Minibinder substitutions against a HIT family protein from Legionellales

A phenylalanine on an exposed strand is the landmark of this site on the Legionellales HIT family protein, and a 67-residue minibinder is modelled lying across it. All structures and binding effects described here are computer predictions, not bench measurements.

Target sequence: MEYCAFCGELAEHNDYSDKLTDLTVSTLRLNKIQTYKGYCSLIFTKRHVTGLEQLTDAEYQAFMHDLQRAARAIYNALTPDLINYASLGNVISHLHFHIIPRYEQDVRFGKPIWTTDEKDMVEHFLTADEWIKLKQRLMQALLA

Starting binder: MSSDFEGREFRLRFRKEGGNLVVEVYDLNDNDKLVGVYRFDMKKVNPEDSLEVRNMAMAKLSRERRQ

Backbone model:
């Protein structure tokens, strides 16, 4: 195993995301791509594993509870129409979930965001003010 | 912070070139200007699972603009 982008303690801010908070066995990060507002990554942090089947029962229960907490916070803060959850590992093998809020007005609503009928897609980034406000709303919802 | 790309939109186009997935990045706020071209080994990525590749391509562009 060579380099792992998710092993160890990740910086508060990096090129991909900002840390929102540590949970019981994971860290929740807000991704800089915000085409789907509230798009987060939940990274298992106790050790390098590549799938849920490698967790102890206690780790599995804690990780699923962390996922539920993140999802509830996103629902409460942003009121998406649904959330897609994906743990694929095809590019970064370290166990993590994409938590992807979906809105009926999204041009790709009803389809996974990682595929397209065409070979292009549009990505949206928030302004500095929107970014700060989104982080604050999500953190407030996590604490409630 | 998302300071490099504040409020901007980008079109990402994917194509195959030999053993690579090529990601072309166009700036929709600058007349669809091509602003980056990035290559990824298709043994590790593909267009049908593009989520991480999109993050990686935008991160590369962000680093280039900080110079």
């Amino acid at each position: 195993m060579e380099y792992c982008a998710f092993c160890g303690e990740l910086a508060e801010h990096n090129d991909y995301s900002d840390k929102l908070t540590d949970l019981t066995v994971s860290t929740l990060r807000l991704n800089k791509i915000q085409t789907y507002k509230g798009y987060c990554s939940l990274i298992f942090t106790k050790r390098h594993v590549t799938g849920l089947e490698q967790l102890t029962d206690a780790e599995y229960q804690a990780f699923m509870h962390d996922l539920q907490r993140a999802a509830r916070a996103i629902y409460n803060a942003l009121t998406p129409d649904l959330i897609n959850y994906a743990s694929l590992g095809n590019v970064i093998s370290h166990l993590h979930f994409h938590i992807i809020p979906r809105y009926e007005q999204d041009v790709r609503f009803g389809k996974p965001i990682w595929t397209t009928d065409e070979k292009d897609m549009v990505e949206h980034f928030l302004t500095a003010d929107e970014w700060i406000k989104l982080k604050q709303r999500l953190m407030q919802a996590l604490l409630a | 912070m998302s300071s490099d790309f504040e409020g901007r939109e980008f079109r990402l186009r994917f194509r195959k070139e030999g053993g690579n997935l090529v990601v072309e990045v166009y700036d929709l706020n600058d007349n669809d200007k091509l602003v980056g071209v990035y290559r990824f080994d298709m043994k590790k990525v593909n267009p049908e699972d593009s989520l991480e590749v999109r993050n990686m391509a935008m991160a590369k562009l962000s680093r280039e603009r900080r110079q």

The binder's first strand pairs with the target from M121 to L126, a stretch that includes that phenylalanine, F125. A binder loop and the helix after it run past target W114, H96 and H98 toward D15. Each mutant is built on the baseline, the best design so far, and compared with it. Substituted residues always belong to the binder, and the residues they touch to the target.

The first mutant combines E9Q, L51M and A59I. E9 touches V122 and hydrogen bonds to H124, L51 nestles among Y39, H98, I113 and W114, and A59 rests against D15 and Y16. Predicted affinity falls sharply. The new residues keep most of these partners, but binder D49 loses its hydrogen bond to N90 and binder S50 its backbone pairing with W114. The bulkier or longer side chains may displace that loop, though no single substitution can be blamed.

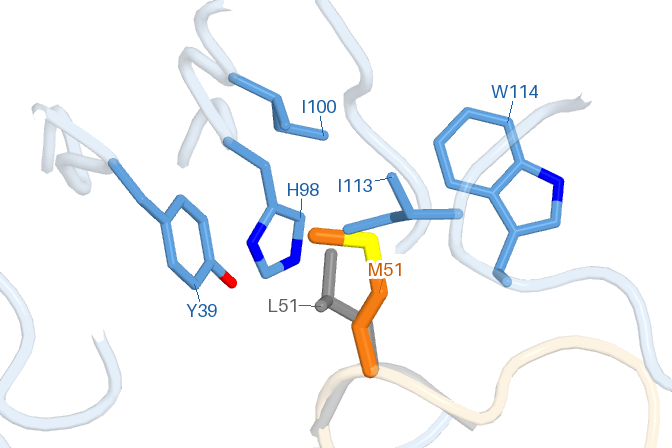
L51M beside target Y39, H98, I113 and W114, with the old side chain gray, the new one orange and target residues blue. In every panel, a dashed line is a polar contact in that particular model; some don't hold up in repeat predictions, and the text doesn't count them.

E52S shortens a helix glutamate that touches V91 and hydrogen bonds to H96 and H98. This mutant underperforms in silico. Serine still meets V91 but bonds to neither histidine, probably for lack of reach, and new contacts elsewhere along the helix do not compensate.

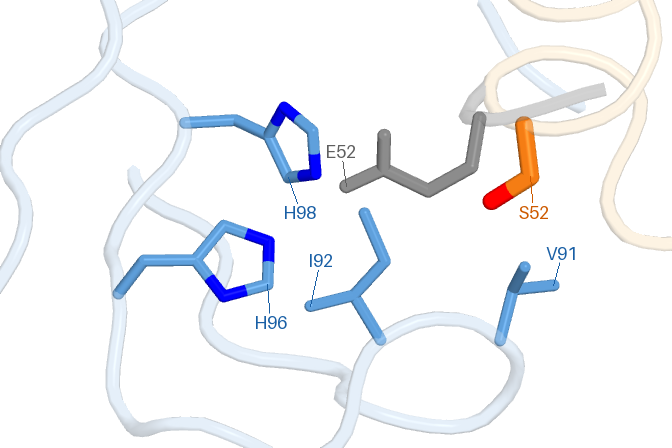
E52S with target V91, I92, H96 and H98.

M1D, R13Y and A59N come together. M1 only grazes the target, R13 forms a salt bridge with D120, and A59 lies against D15 and Y16. By the model, the result is much less likely to bind. D1 gains backbone hydrogen bonds to H13, D18 and W131, Y13 touches K119 instead of D120, and N59 keeps alanine's neighbors. The same two binder loop bonds to N90 and W114 disappear, so crowding at position 59 is a possible common cause.

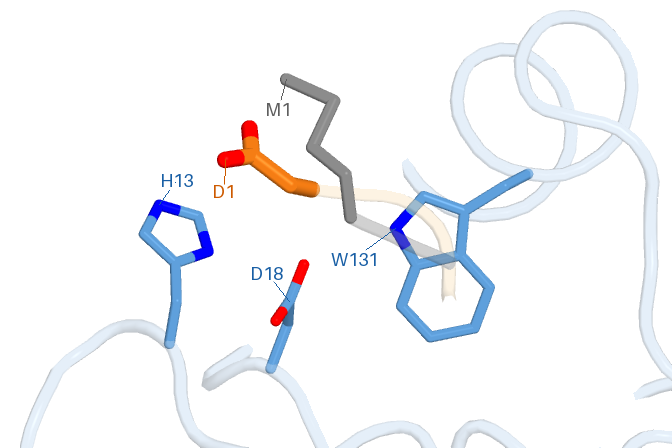
M1D with target H13, D18 and W131.

R11Q, F14E and M58P replace residues that contact D120, M121, and the I33/F125 pair, respectively. The combination is expected to hurt badly. No reliable complex emerges, so new contacts cannot be read. Proline tends to break helices, and glutamate is a poor substitute for a ring against methionine, but either explanation is conjecture.

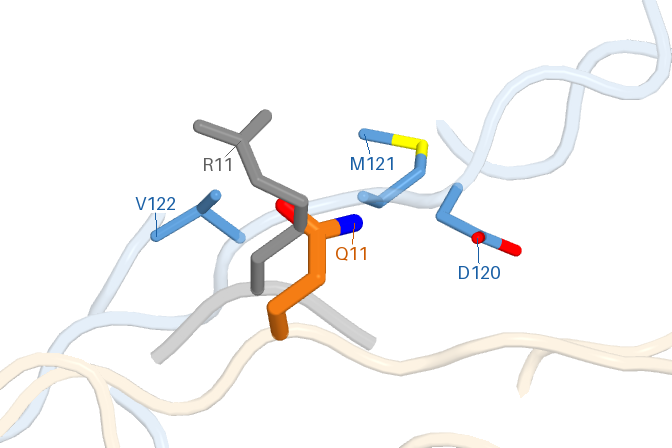
R11Q with target D120, M121 and V122.

Another mutant carries F5E, E9Q and M56K. F5 leans on F125, E9 meets V122 and H124, and M56 brushes Y16 and V91. Predicted binding drops steeply, and the model cannot place the binder with confidence. Putting charges at two hydrophobic positions may be the cost.

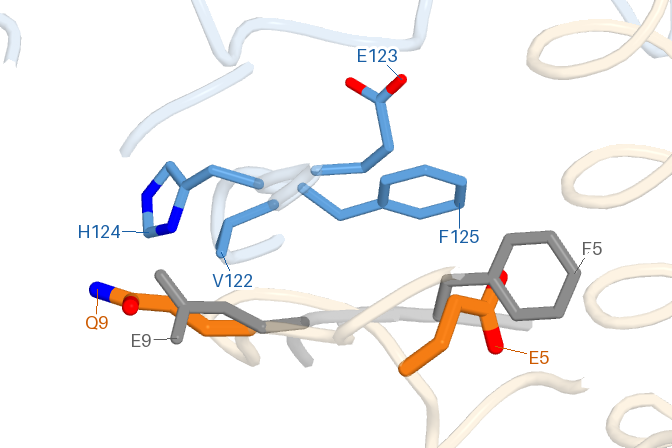
E9Q and F5E with target V122, E123, H124 and F125.

In the mutant with R8V, L12A and E48P, the original R8 and L12 pair through their backbones with F125 and M121. L12 also touches E123, while E48 skims W114 and T115. These substitutions are predicted to diminish binding greatly. The binding mode is again uncertain; a smaller side chain on the strand or a stiffened loop could be responsible.

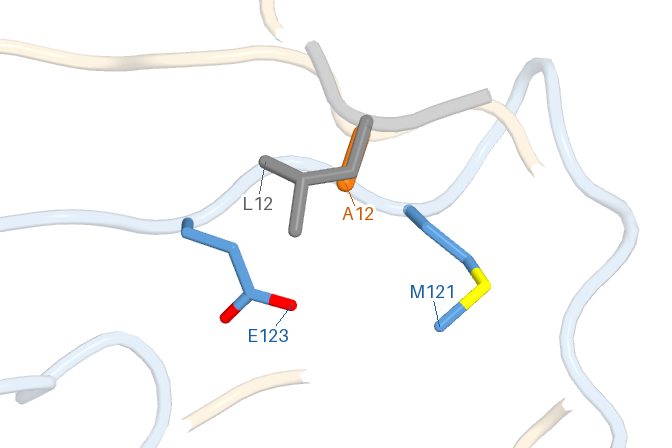
L12A with target M121 and E123.

F5L alone swaps the ring lying on F125 for an aliphatic group. Predicted affinity is essentially unchanged, and the baseline stays. Leucine covers F125 too, suggesting that this contact does not require an aromatic partner.

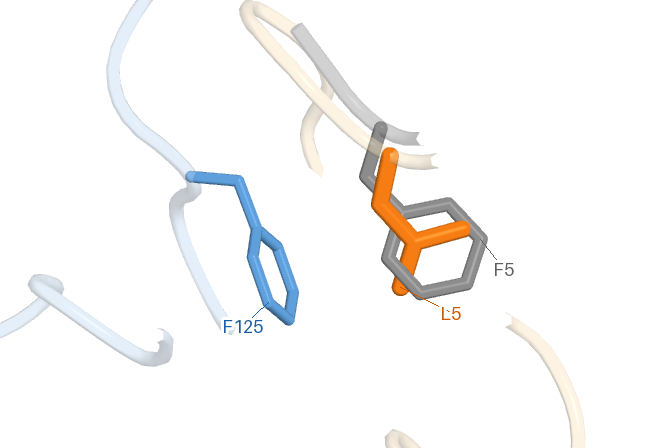
F5L with target F125.

Next come E9Q, F10Y and R54S. E9 contacts V122 and H124, and F10 pairs with the E123 backbone while touching F125. R54 lies against M121, hydrogen bonds to the I113 backbone and forms a salt bridge with E123. The model rates this mutant less likely to bind. Q9 holds on to H124 and Y10 keeps both contacts, but S54 hardly reaches the target, and the binder loop's bonds to N90 and to the W114 backbone pairing site are weakened or lost. Removing arginine's long, charged reach is a plausible cause, although it is not isolated.

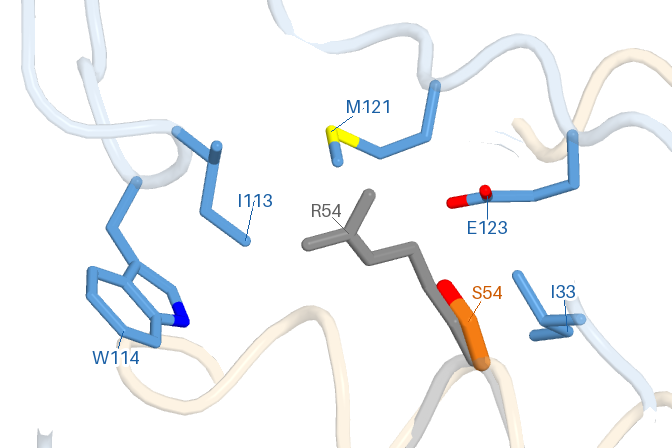
R54S with target I33, I113, W114, M121 and E123.

R13K exchanges the arginine that bridges to D120 for another basic residue. In silico, it performs about as well as the baseline and is not kept. Lysine makes no stable target contact, while binder D4 gains a salt bridge with K32. The bridge at position 13 therefore seems dispensable, or at least replaceable.

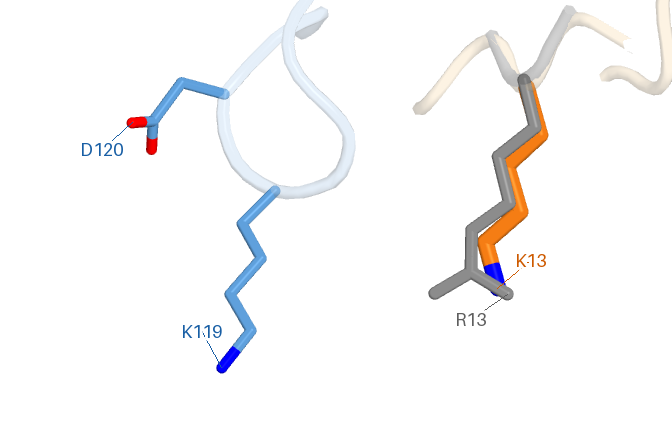
R13K with target K119 and D120.

E9R, F10L and R54L alter the side chains that meet H124, F125 and the I113/M121/E123 patch, respectively. The mutant underperforms by a wide margin in silico. No trustworthy arrangement is found. Like serine, leucine at position 54 cannot form a salt bridge, but the charge reversal at 9 and the missing ring at 10 may also matter.

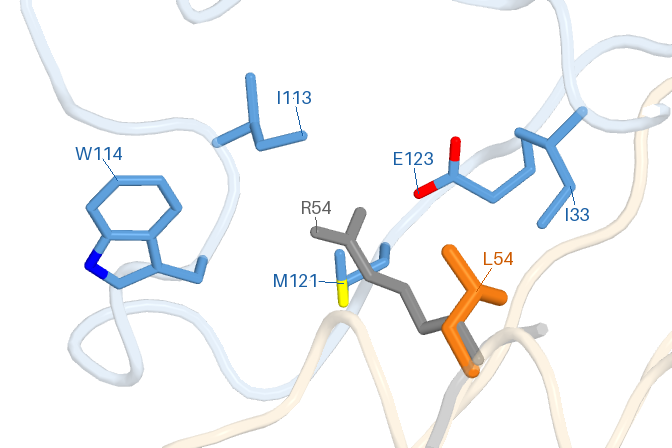
R54L with target I33, I113, W114, M121 and E123.

N55Q lengthens a helix residue that sits just shy of Y16, I33 and Y39. Predicted affinity rises, and this mutant becomes the baseline. Glutamine rests against I33 and hydrogen bonds to Y39, and binder R54 now touches I33 as well. The extra methylene apparently helps a neutral amide span the gap.

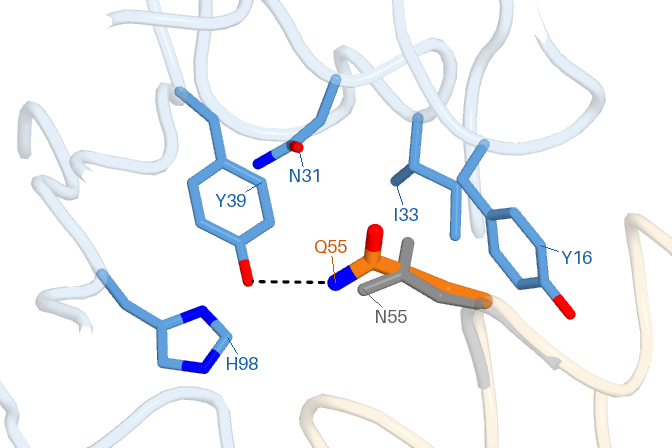
N55Q with target Y16, N31, I33, Y39 and H98.

On that background come F5N, E6D and L12A. F5 covers F125, E6 hydrogen bonds to the A128 backbone, and L12 pairs with M121 and touches E123. Together they are expected to hurt considerably. The hydrogen bonds survive and N5 still meets F125, but A12 loses E123, and binder R54 loses packing with I33 and E123. A polar residue at 5 and alanine at 12 have each appeared in an earlier poor mutant, which hints that both positions favor hydrophobic bulk.

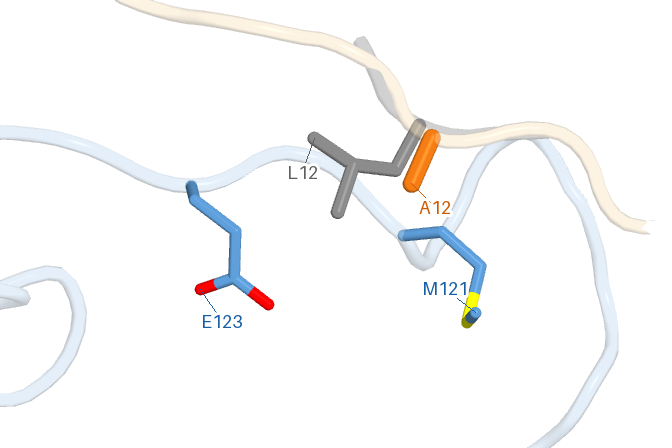
L12A with target M121 and E123.

R8M, F14Y and L28I are then combined. R8 pairs with the F125 backbone, F14 lies against T116 and M121, and L28 touches V122. The set is predicted to boost binding and is carried forward as the baseline. Each new residue keeps its predecessor's partners, while binder L51 gains packing with L88 and binder R54 with I113. A small shift in seating may be responsible, but the contacts do not reveal which substitution helps.

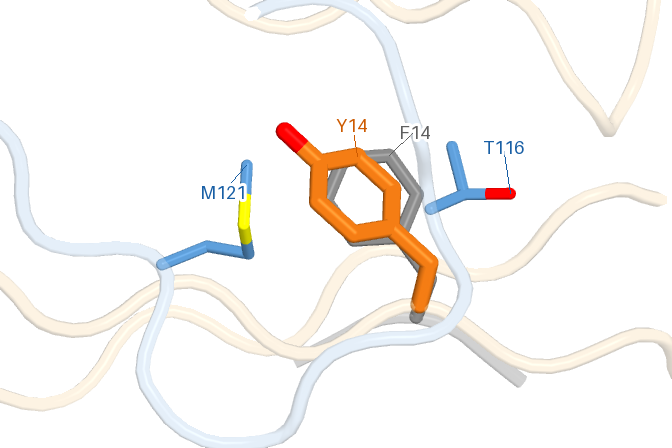
F14Y with target T116 and M121.

Q55R replaces a glutamine that, in this baseline, only lightly contacts Y16, N31, I33, Y39 and H98. Predicted affinity falls a long way. Arginine reaches Y16 and hydrogen bonds to N31, yet binder L51 and R54 lose their packing with L88 and I113. A large, charged group here probably pushes its neighbors out of position.

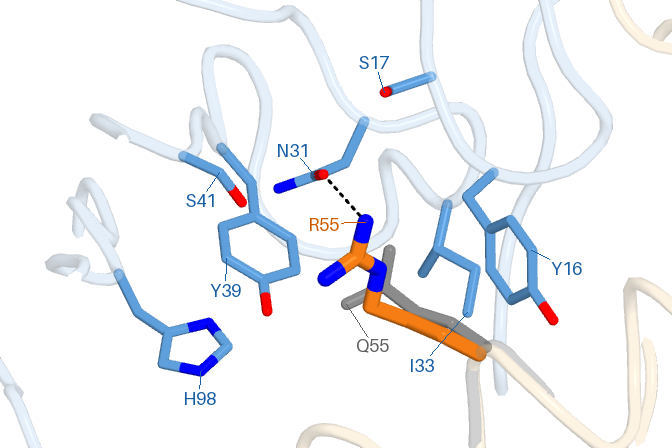
Q55R with target Y16, N31, I33, Y39 and H98.

E52Q removes the charge from the glutamate that touches V91 and I92 and hydrogen bonds to H96 and H98. This mutant is far less likely to bind, by the model. Glutamine keeps the hydrophobic contacts but loses both histidine bonds, as serine did. Length alone thus seems insufficient: the histidines appear to need a carboxylate, whose oxygens can both accept hydrogen bonds.

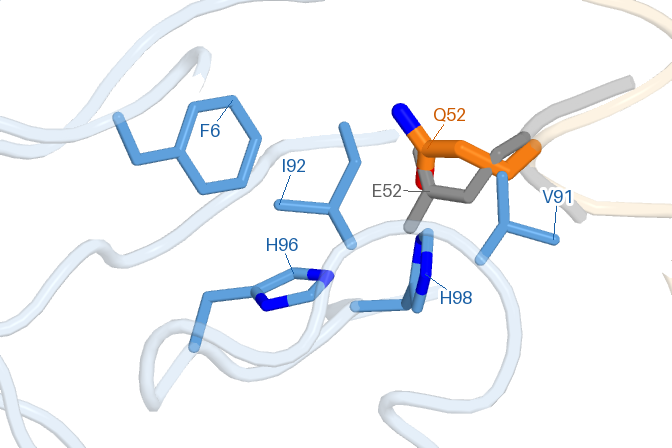
E52Q with target V91, I92, H96 and H98.

F10L, Q55N and R66K form another mutant. F10 pairs with E123 and covers F125, Q55 loosely borders I33 and Y39, and R66 forms a salt bridge with D15. The trio is predicted to diminish binding severely. L10 keeps both partners and N55 hydrogen bonds to Y39, while K66 retains the bridge but sits near the positive K32. That repulsion, the lost ring or the return to asparagine could each contribute.

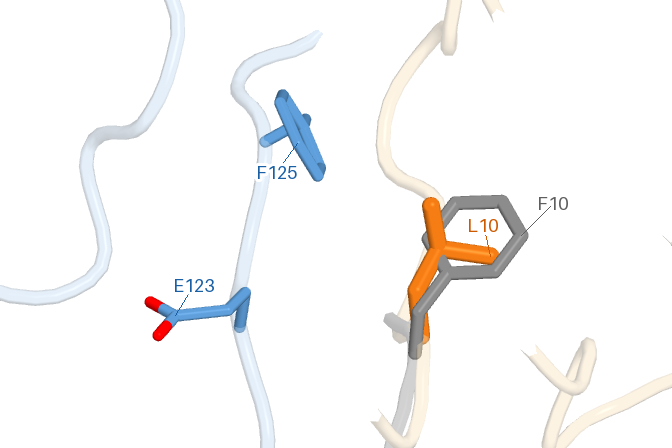
F10L with target E123 and F125.

The best design overall carries R8M, F14Y, L28I and N55Q. Its modelled interface is confident, and it is predicted to bind far better than the starting binder.

Final binder: MSSDFEGMEFRLRYRKEGGNLVVEVYDINDNDKLVGVYRFDMKKVNPEDSLEVRQMAMAKLSRERRQ

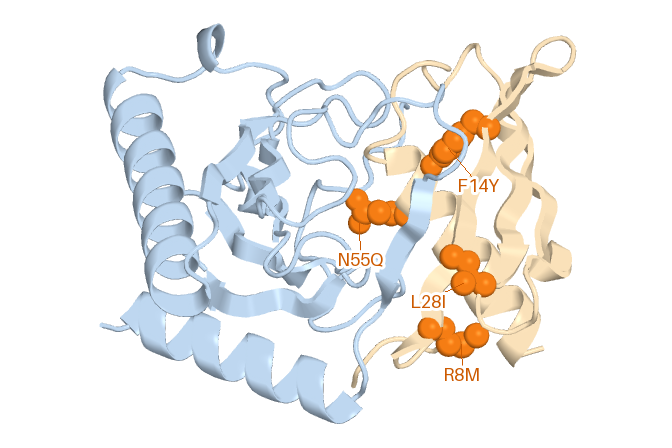
The final complex, with the target pale blue, the binder pale orange and side chains that differ from the start as orange spheres.

The predictions favor a binder that pairs its backbone with the target strand from M121 to L126 and places glutamate at position 52, against target H96 and H98. Neither serine nor glutamine stands in for that glutamate. At binder position 55, facing target I33 and Y39, they favor glutamine over the shorter asparagine or the larger, charged arginine. Position 5 accepts phenylalanine or leucine against target F125, and the salt bridge from position 13 appears optional.

Evidence from combined substitutions is less certain. It favors keeping binder R54 for target E123 and the I113 backbone, L51 against target I113 and W114, hydrophobic bulk at 10, 12, 14 and 58, and a small residue at 59. The best design also holds E9 against target H124, and R63 and R66 against target D15. The predictions argue against proline in the helix or the loop before it, polar replacements over target F125, and substitutions that pull the binder loop away from target N90 and W114.